The target is a histidine kinase from Actinomycetota, possibly a single domain of it.

Target sequence: MTQRERVKIAQELHDGIAQDLVGLSYSLDLLLAAPETPSVTRIELRTILFKVSALIESVRAEIFNLRAQELLSFEQSLRALLLELRSTVELKIAREDFAISAHIEEELLAISRELLRNSLKHSGASVIEISISKSENSMQYIYRDNGKGMNTPKSAGFGIRGIQERCSAINGALTTSSSSQGTNYSITLPS

Starting binder sequence: MSEAEFIYMILEMIHEILVSLFEAIQRGDNPSSPPSRAALRNIMKLAESNMKHLEVLIRITDDEEFKEKLRRLKEEVEELYREVKEFYERN

Computed backbone of the complex, before any changes:
């Protein structure tokens, strides 16, 4: 098991633990609100609630640190690729703070690297934007460049098949659009 | 401290909290009240969740000494689950 996989599992465990602790604090509030609860028991319950609250804060702080490490690693890999290719393109990355499985992140990174190579080779883009966001039942990855679009069938055919295969590996639905003002790739994943 | 050791520490502290809450309910005047019964169900649910988290940690841990710590905590959580369930069903 890789170090990245271990970090992702830790993030998932922390999220589950935080949710469990919030549920427990609700049960403590109900017990404290009950008029039949003895005063000695109320003191014990308040002490326990304080400990639960402190644990929630500790878990949330660790989730934040783990997600910050993950985001930096994803962005670092893409910026390293720009340096390798001697590119001066402006890369903007907006990634919302939520847990993503190691498998999905690896595939999204591979997709991002392929799209970046395509933009630099074929589109003449000066700005590339990547956003990763979560909605109620899904996760969305959006890749945009501001170069010339992929208006030729040959350009659209090369690289897209590999990207489609990677999207399929993560159960993602790929949508593309292209114009003289740029190319947009949208991947929707169940979450 | 590794991420797995941090998670272990958190799960150990959750277990201690669940034991303390169970003892507080047992000492209470009305352990059969709707709030008390709801809290007992939540203790059982969290104990089950903690056992599952410990199973994940055991699976991903290479250090045999640390695995043994995880197994011992899992046994303690399993014992708590059984005690709470028996108390819940008796009352």

All structures and outcomes below are computed predictions, and none has been confirmed by experiment.

## Round 1: position 35

Mutating P to R at position 35, in the binder's second helix, weakens predicted binding, so the starting design remains the reference, the best design so far. Proline rests against target L31 and A34. Arginine keeps A34 and hydrogen-bonds to the backbone of target A33, but leaves L31. The new bond apparently does not repay the loss of a compact nonpolar contact.

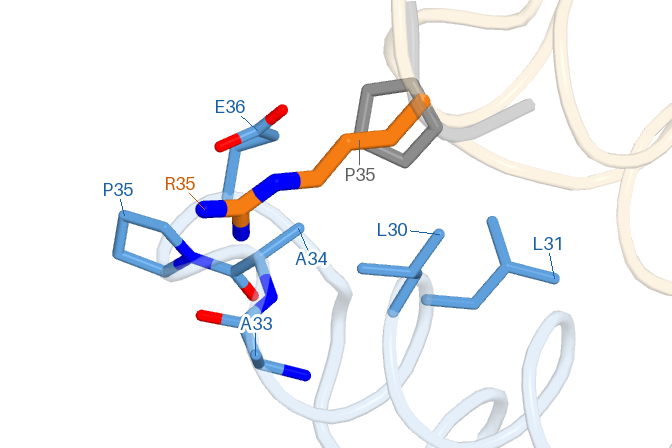
P to R at position 35 near target L31, A33 and A34, with the old side chain gray, the new one orange and target residues blue. These views use one predicted model apiece and draw its polar contacts as dashes; the description keeps to bonds found in a majority of the models.

## Round 2: position 28

Predicted binding after G to I at position 28 is better than that of the reference, and the mutation is kept. This loop glycine only grazes target T41, whereas isoleucine also brushes L31, E36, T37 and P38. Elsewhere, binder D62 loses its salt bridge to target R6. Isoleucine may cover a little more surface or stiffen the loop, but such faint contacts do not explain the gain.

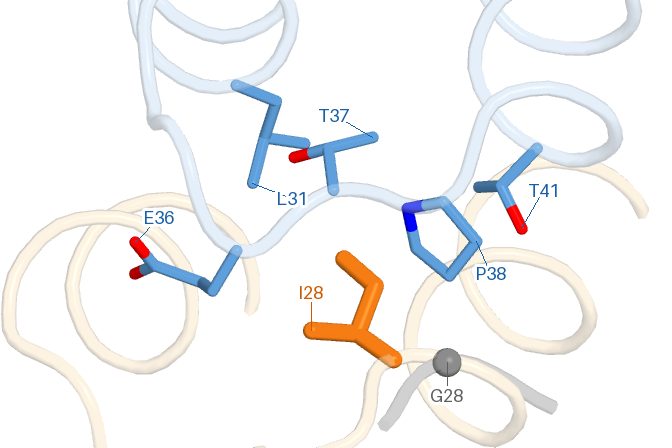
G to I at position 28, with target L31, E36, T37, P38 and T41.

## Round 3: position 7

With I to F at position 7, the modelled interface is worse than that of the reference. Isoleucine, in the first helix, meets target A10, L13 and H14. Phenylalanine adds I17, but neighbouring binder F6 loses contact with H14, suggesting that the ring disturbs nearby packing.

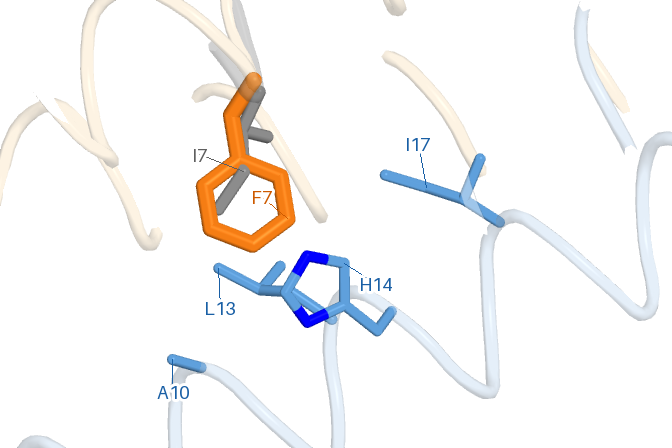
I to F at position 7, with target A10, L13, H14 and I17.

## Round 4: position 21

Changing L to F at position 21 preserves predicted binding, and the reference stands. Leucine, in the first helix, lies against target L28; phenylalanine also reaches L24, S27, L31 and L45. This leucine-rich patch seems to accept either hydrophobic residue without rewarding the larger.

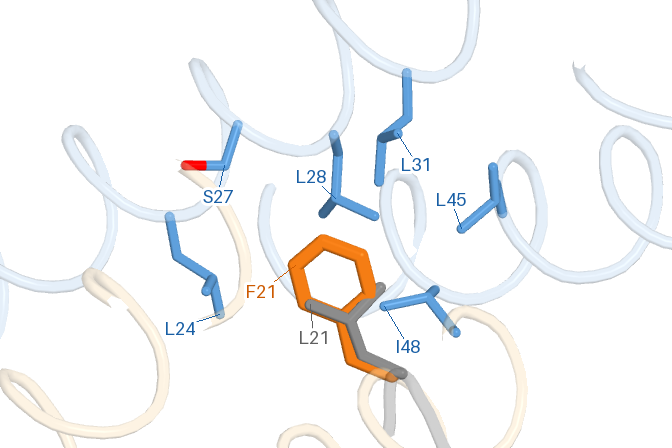
L to F at position 21, with target L24, S27, L28, L31 and L45.

## Round 5: positions 3 and 25

After E to R at position 3 and I to F at position 25, both in the first helix, predicted binding is far worse than that of the reference. E3 hydrogen-bonds to target H14 and touches A10, E62 and L66. Arginine removes the like-charge pairing with E62 but retains only L66. Position 25 meets target L31 with either residue. This round cannot divide the loss between the mutations.

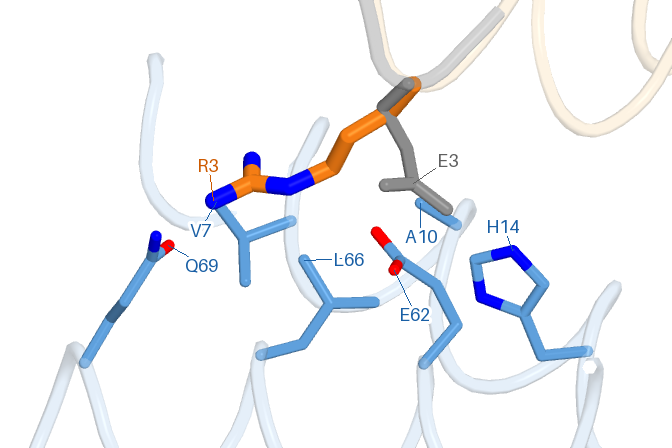
E to R at position 3, with target A10, H14, E62 and L66.

## Round 6: positions 46 and 60

With L to N at position 46 and I to D at position 60, the modelled interface roughly equals that of the reference, which stands. Both put polar groups in the second helix. Position 46 keeps target D20 but loses L24, while position 60 leaves target M1 and finds no stable partner. The lost contacts appear dispensable in this combination.

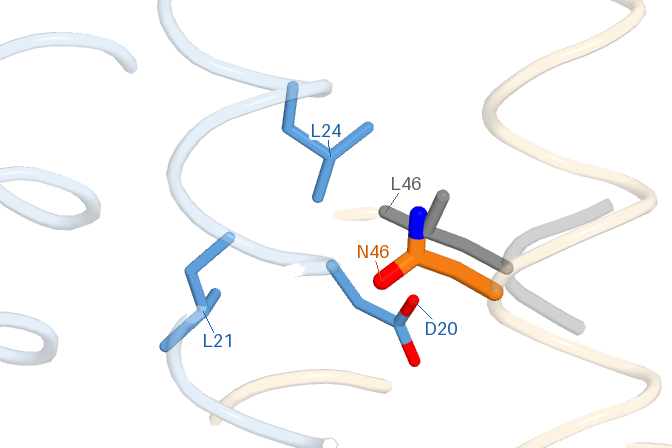
L to N at position 46, with target D20, L21 and L24.

## Round 7: position 39

Mutating A to F at position 39 greatly weakens predicted binding. Alanine, in the second helix, sits against target L31. Phenylalanine extends to S27 and L28, and target L24 exchanges binder L18 for binder L21 as a partner. The ring plausibly crowds a closely fitted site and shifts the helices.

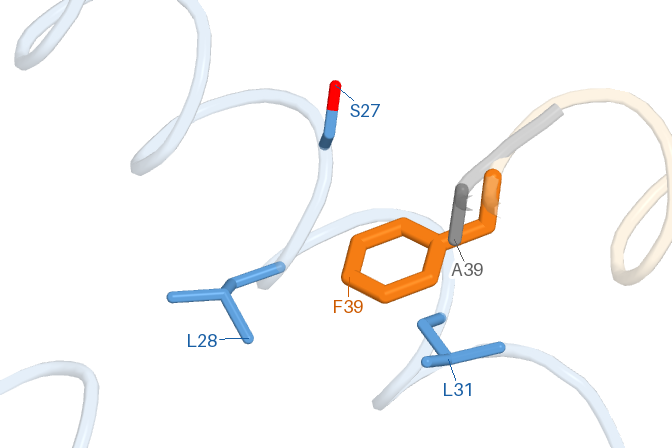
A to F at position 39, with target S27, L28 and L31.

## Round 8: position 10

Predicted binding after I to H at position 10 surpasses that of the reference, and the mutation is carried forward. Isoleucine, in the first helix, contacts only target V59. Histidine keeps that contact, adds L55, and hydrogen-bonds to target H14 and S58. Its ring offers both a flat packing surface and polar nitrogens, which probably suits this partly polar site.

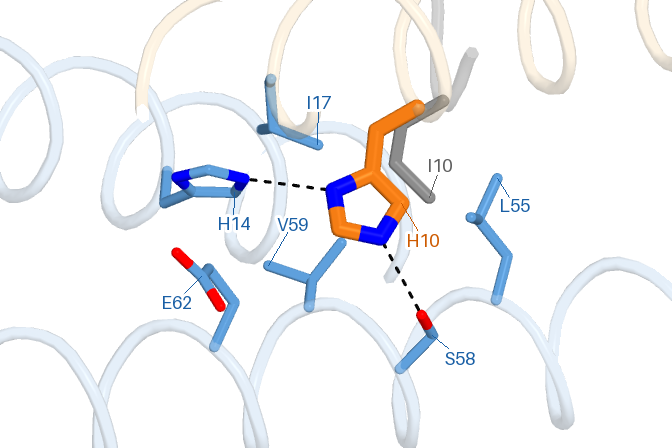
I to H at position 10, with target H14, L55, S58 and V59.

## Round 9: position 42

With N to L at position 42, the modelled interface is about equal to that of the reference, and asparagine stays. From the second helix, it hydrogen-bonds to target S27 and the G23 backbone. Leucine gives up both bonds and leans on target L24, so nonpolar contact may compensate for them.

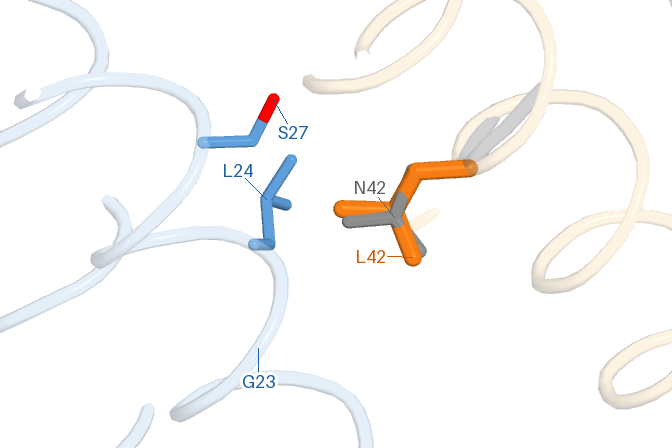
N to L at position 42, with target G23, L24 and S27.

## Round 10: position 13

Changing M to D at position 13 preserves predicted binding and is not adopted. Both side chains touch target L55 from the first helix. Burying a carboxylate is usually costly, so this tolerance suggests a partly exposed position.

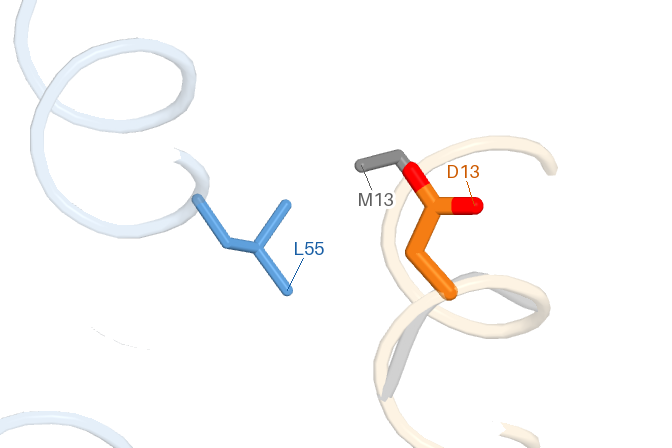
M to D at position 13, with target L55.

## Round 11: position 60

Predicted binding after I to V at position 60 is on par with that of the reference, which is retained. Isoleucine touches target M1 and I9, while the shorter valine reaches only M1. As in round 6, this end of the second helix seems to contribute little.

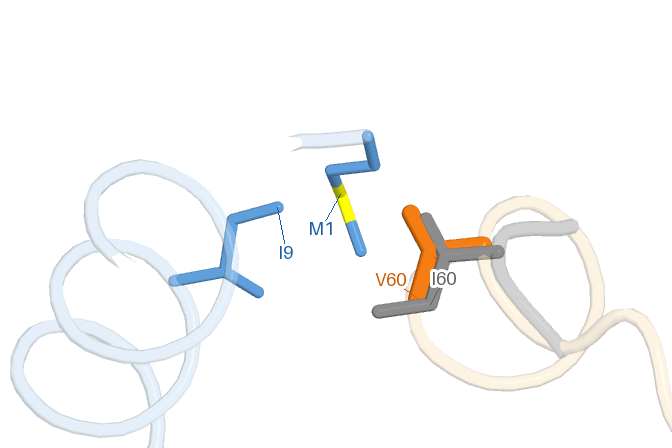
I to V at position 60, with target M1 and I9.

## Round 12: positions 10 and 56

With H to S at position 10 and V to I at position 56, the modelled interface is worse than that of the reference. Serine loses the hydrogen bonds to target H14 and S58 and only skims I17, L55 and V59. In the second helix, I56 firms up valine's faint contact with target L13. Given round 8, losing histidine is a plausible cause, though the mutations are not separated.

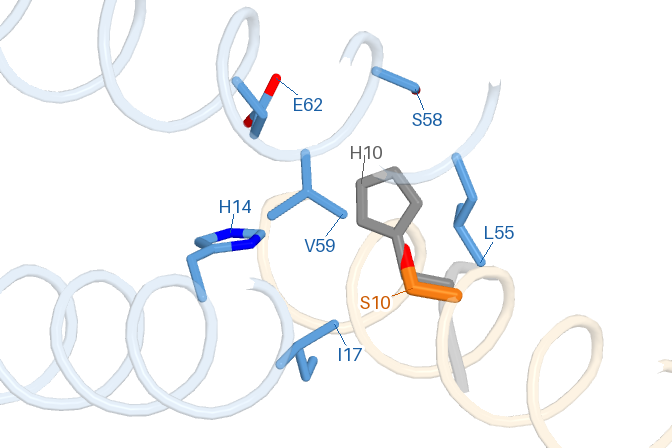
H to S at position 10, with target H14, I17, L55, S58 and V59.

## Round 13: position 27

Mutating R to S at position 27 preserves predicted binding, leaving the reference unchanged. At the end of the first helix, a salt bridge to target E44 gives way to a hydrogen bond with T41. Either polar contact appears adequate at this edge.

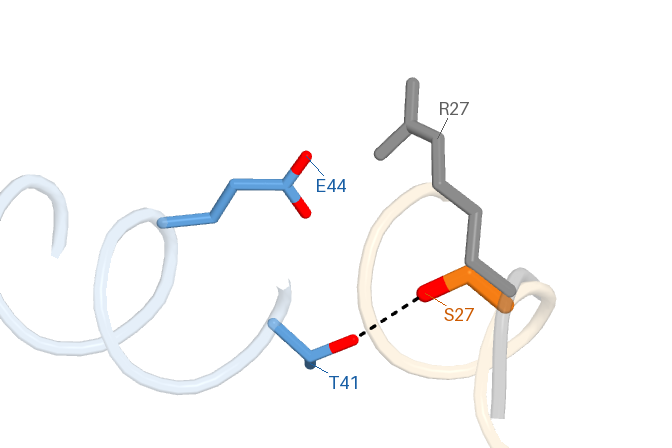
R to S at position 27, with target T41 and E44.

## Round 14: position 42

Predicted binding after N to Y at position 42 matches that of the reference, so asparagine again stays. Tyrosine replaces the hydrogen bonds to target G23 and S27 with one to the D20 backbone, and lies against G23 and L24. As with leucine, the exchange seems roughly even.

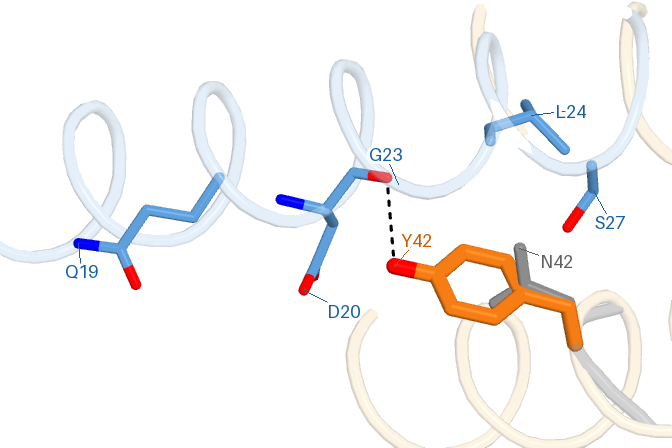
N to Y at position 42, with target D20, G23, L24 and S27.

## Round 15: position 3

With E to R at position 3, now alone, the modelled interface is worse than that of the reference. Both residues touch target V7, A10 and L66, but the hydrogen bond moves from target Q3 to Q69. A positive charge may be unwelcome near target R6, although the contacts do not establish this. Arginine could therefore account for part of the loss in round 5.

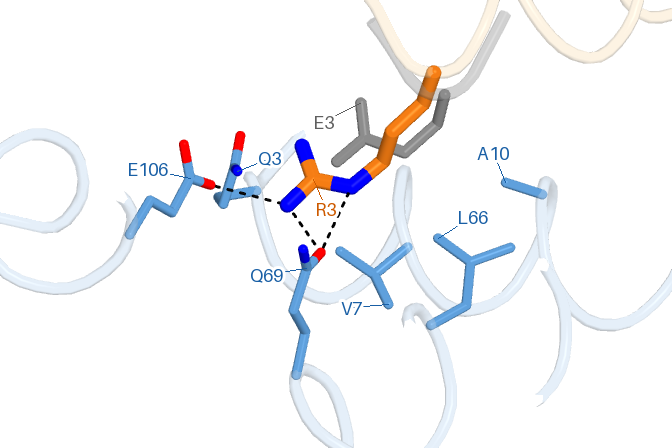
E to R at position 3, with target Q3, V7, A10, L66 and Q69.

## Round 16: positions 42 and 53

Combining N to T at position 42 with H to L at position 53 strengthens predicted binding, and both mutations are kept. Threonine retains the hydrogen bond to target S27, loses the one to G23, and nestles against G23 and L24. Further along the second helix, H53 touches target L13 and I17, whereas leucine meets I9 and L13, a reasonable match for these aliphatic residues. Binder E3 also gains a salt bridge to target R6. Neither mutation can be credited alone.

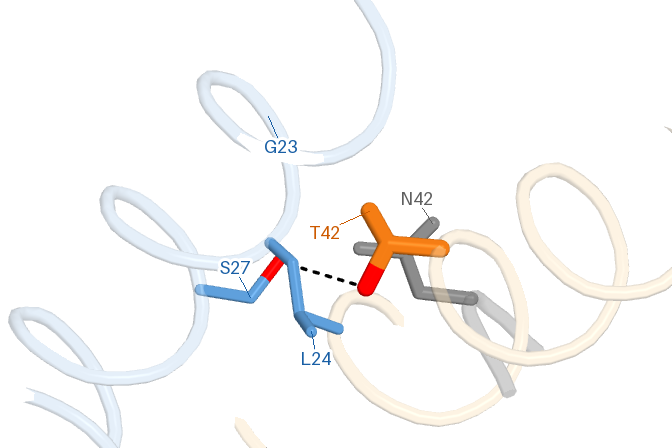
N to T at position 42, with target G23, L24 and S27.

## What the predictions favor

The best design comes from round 16 and carries I28, H10, T42 and L53. Its predicted binding is far better than that of the starting design, and its interface is modelled with confidence.

Final binder sequence: MSEAEFIYMHLEMIHEILVSLFEAIQRIDNPSSPPSRAALRTIMKLAESNMKLLEVLIRITDDEEFKEKLRRLKEEVEELYREVKEFYERN

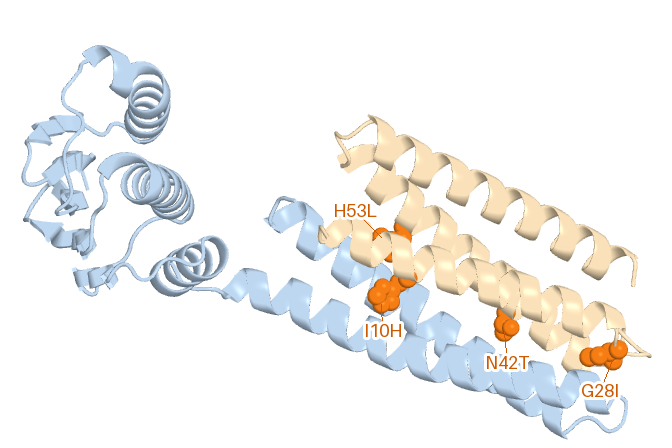
The final complex, with the target pale blue, the binder pale orange and side chains that differ from the start as orange spheres.

The predictions favor two helices presenting mostly aliphatic side chains. Binder L11, I14, I17, L18 and L21 cover target I17, L21, L24, L28, V52 and L55, though only position 21 of these is varied. Histidine is favored at binder position 10, hydrogen-bonding to target S58, as is isoleucine at loop position 28. So is the pairing of T42, beside target S27, with L53, against target I9 and L13. Binder positions 13, 27 and 60 tolerate smaller side chains, and position 42 accepts varied chemistry.

Compact residues, P35 and A39, are preferred against target L31, and glutamate is preferred to arginine at binder position 3. The predictions argue against arginine at position 35 and against phenylalanine at position 7 or, especially, 39, where added bulk reaches more target residues yet weakens modelled binding.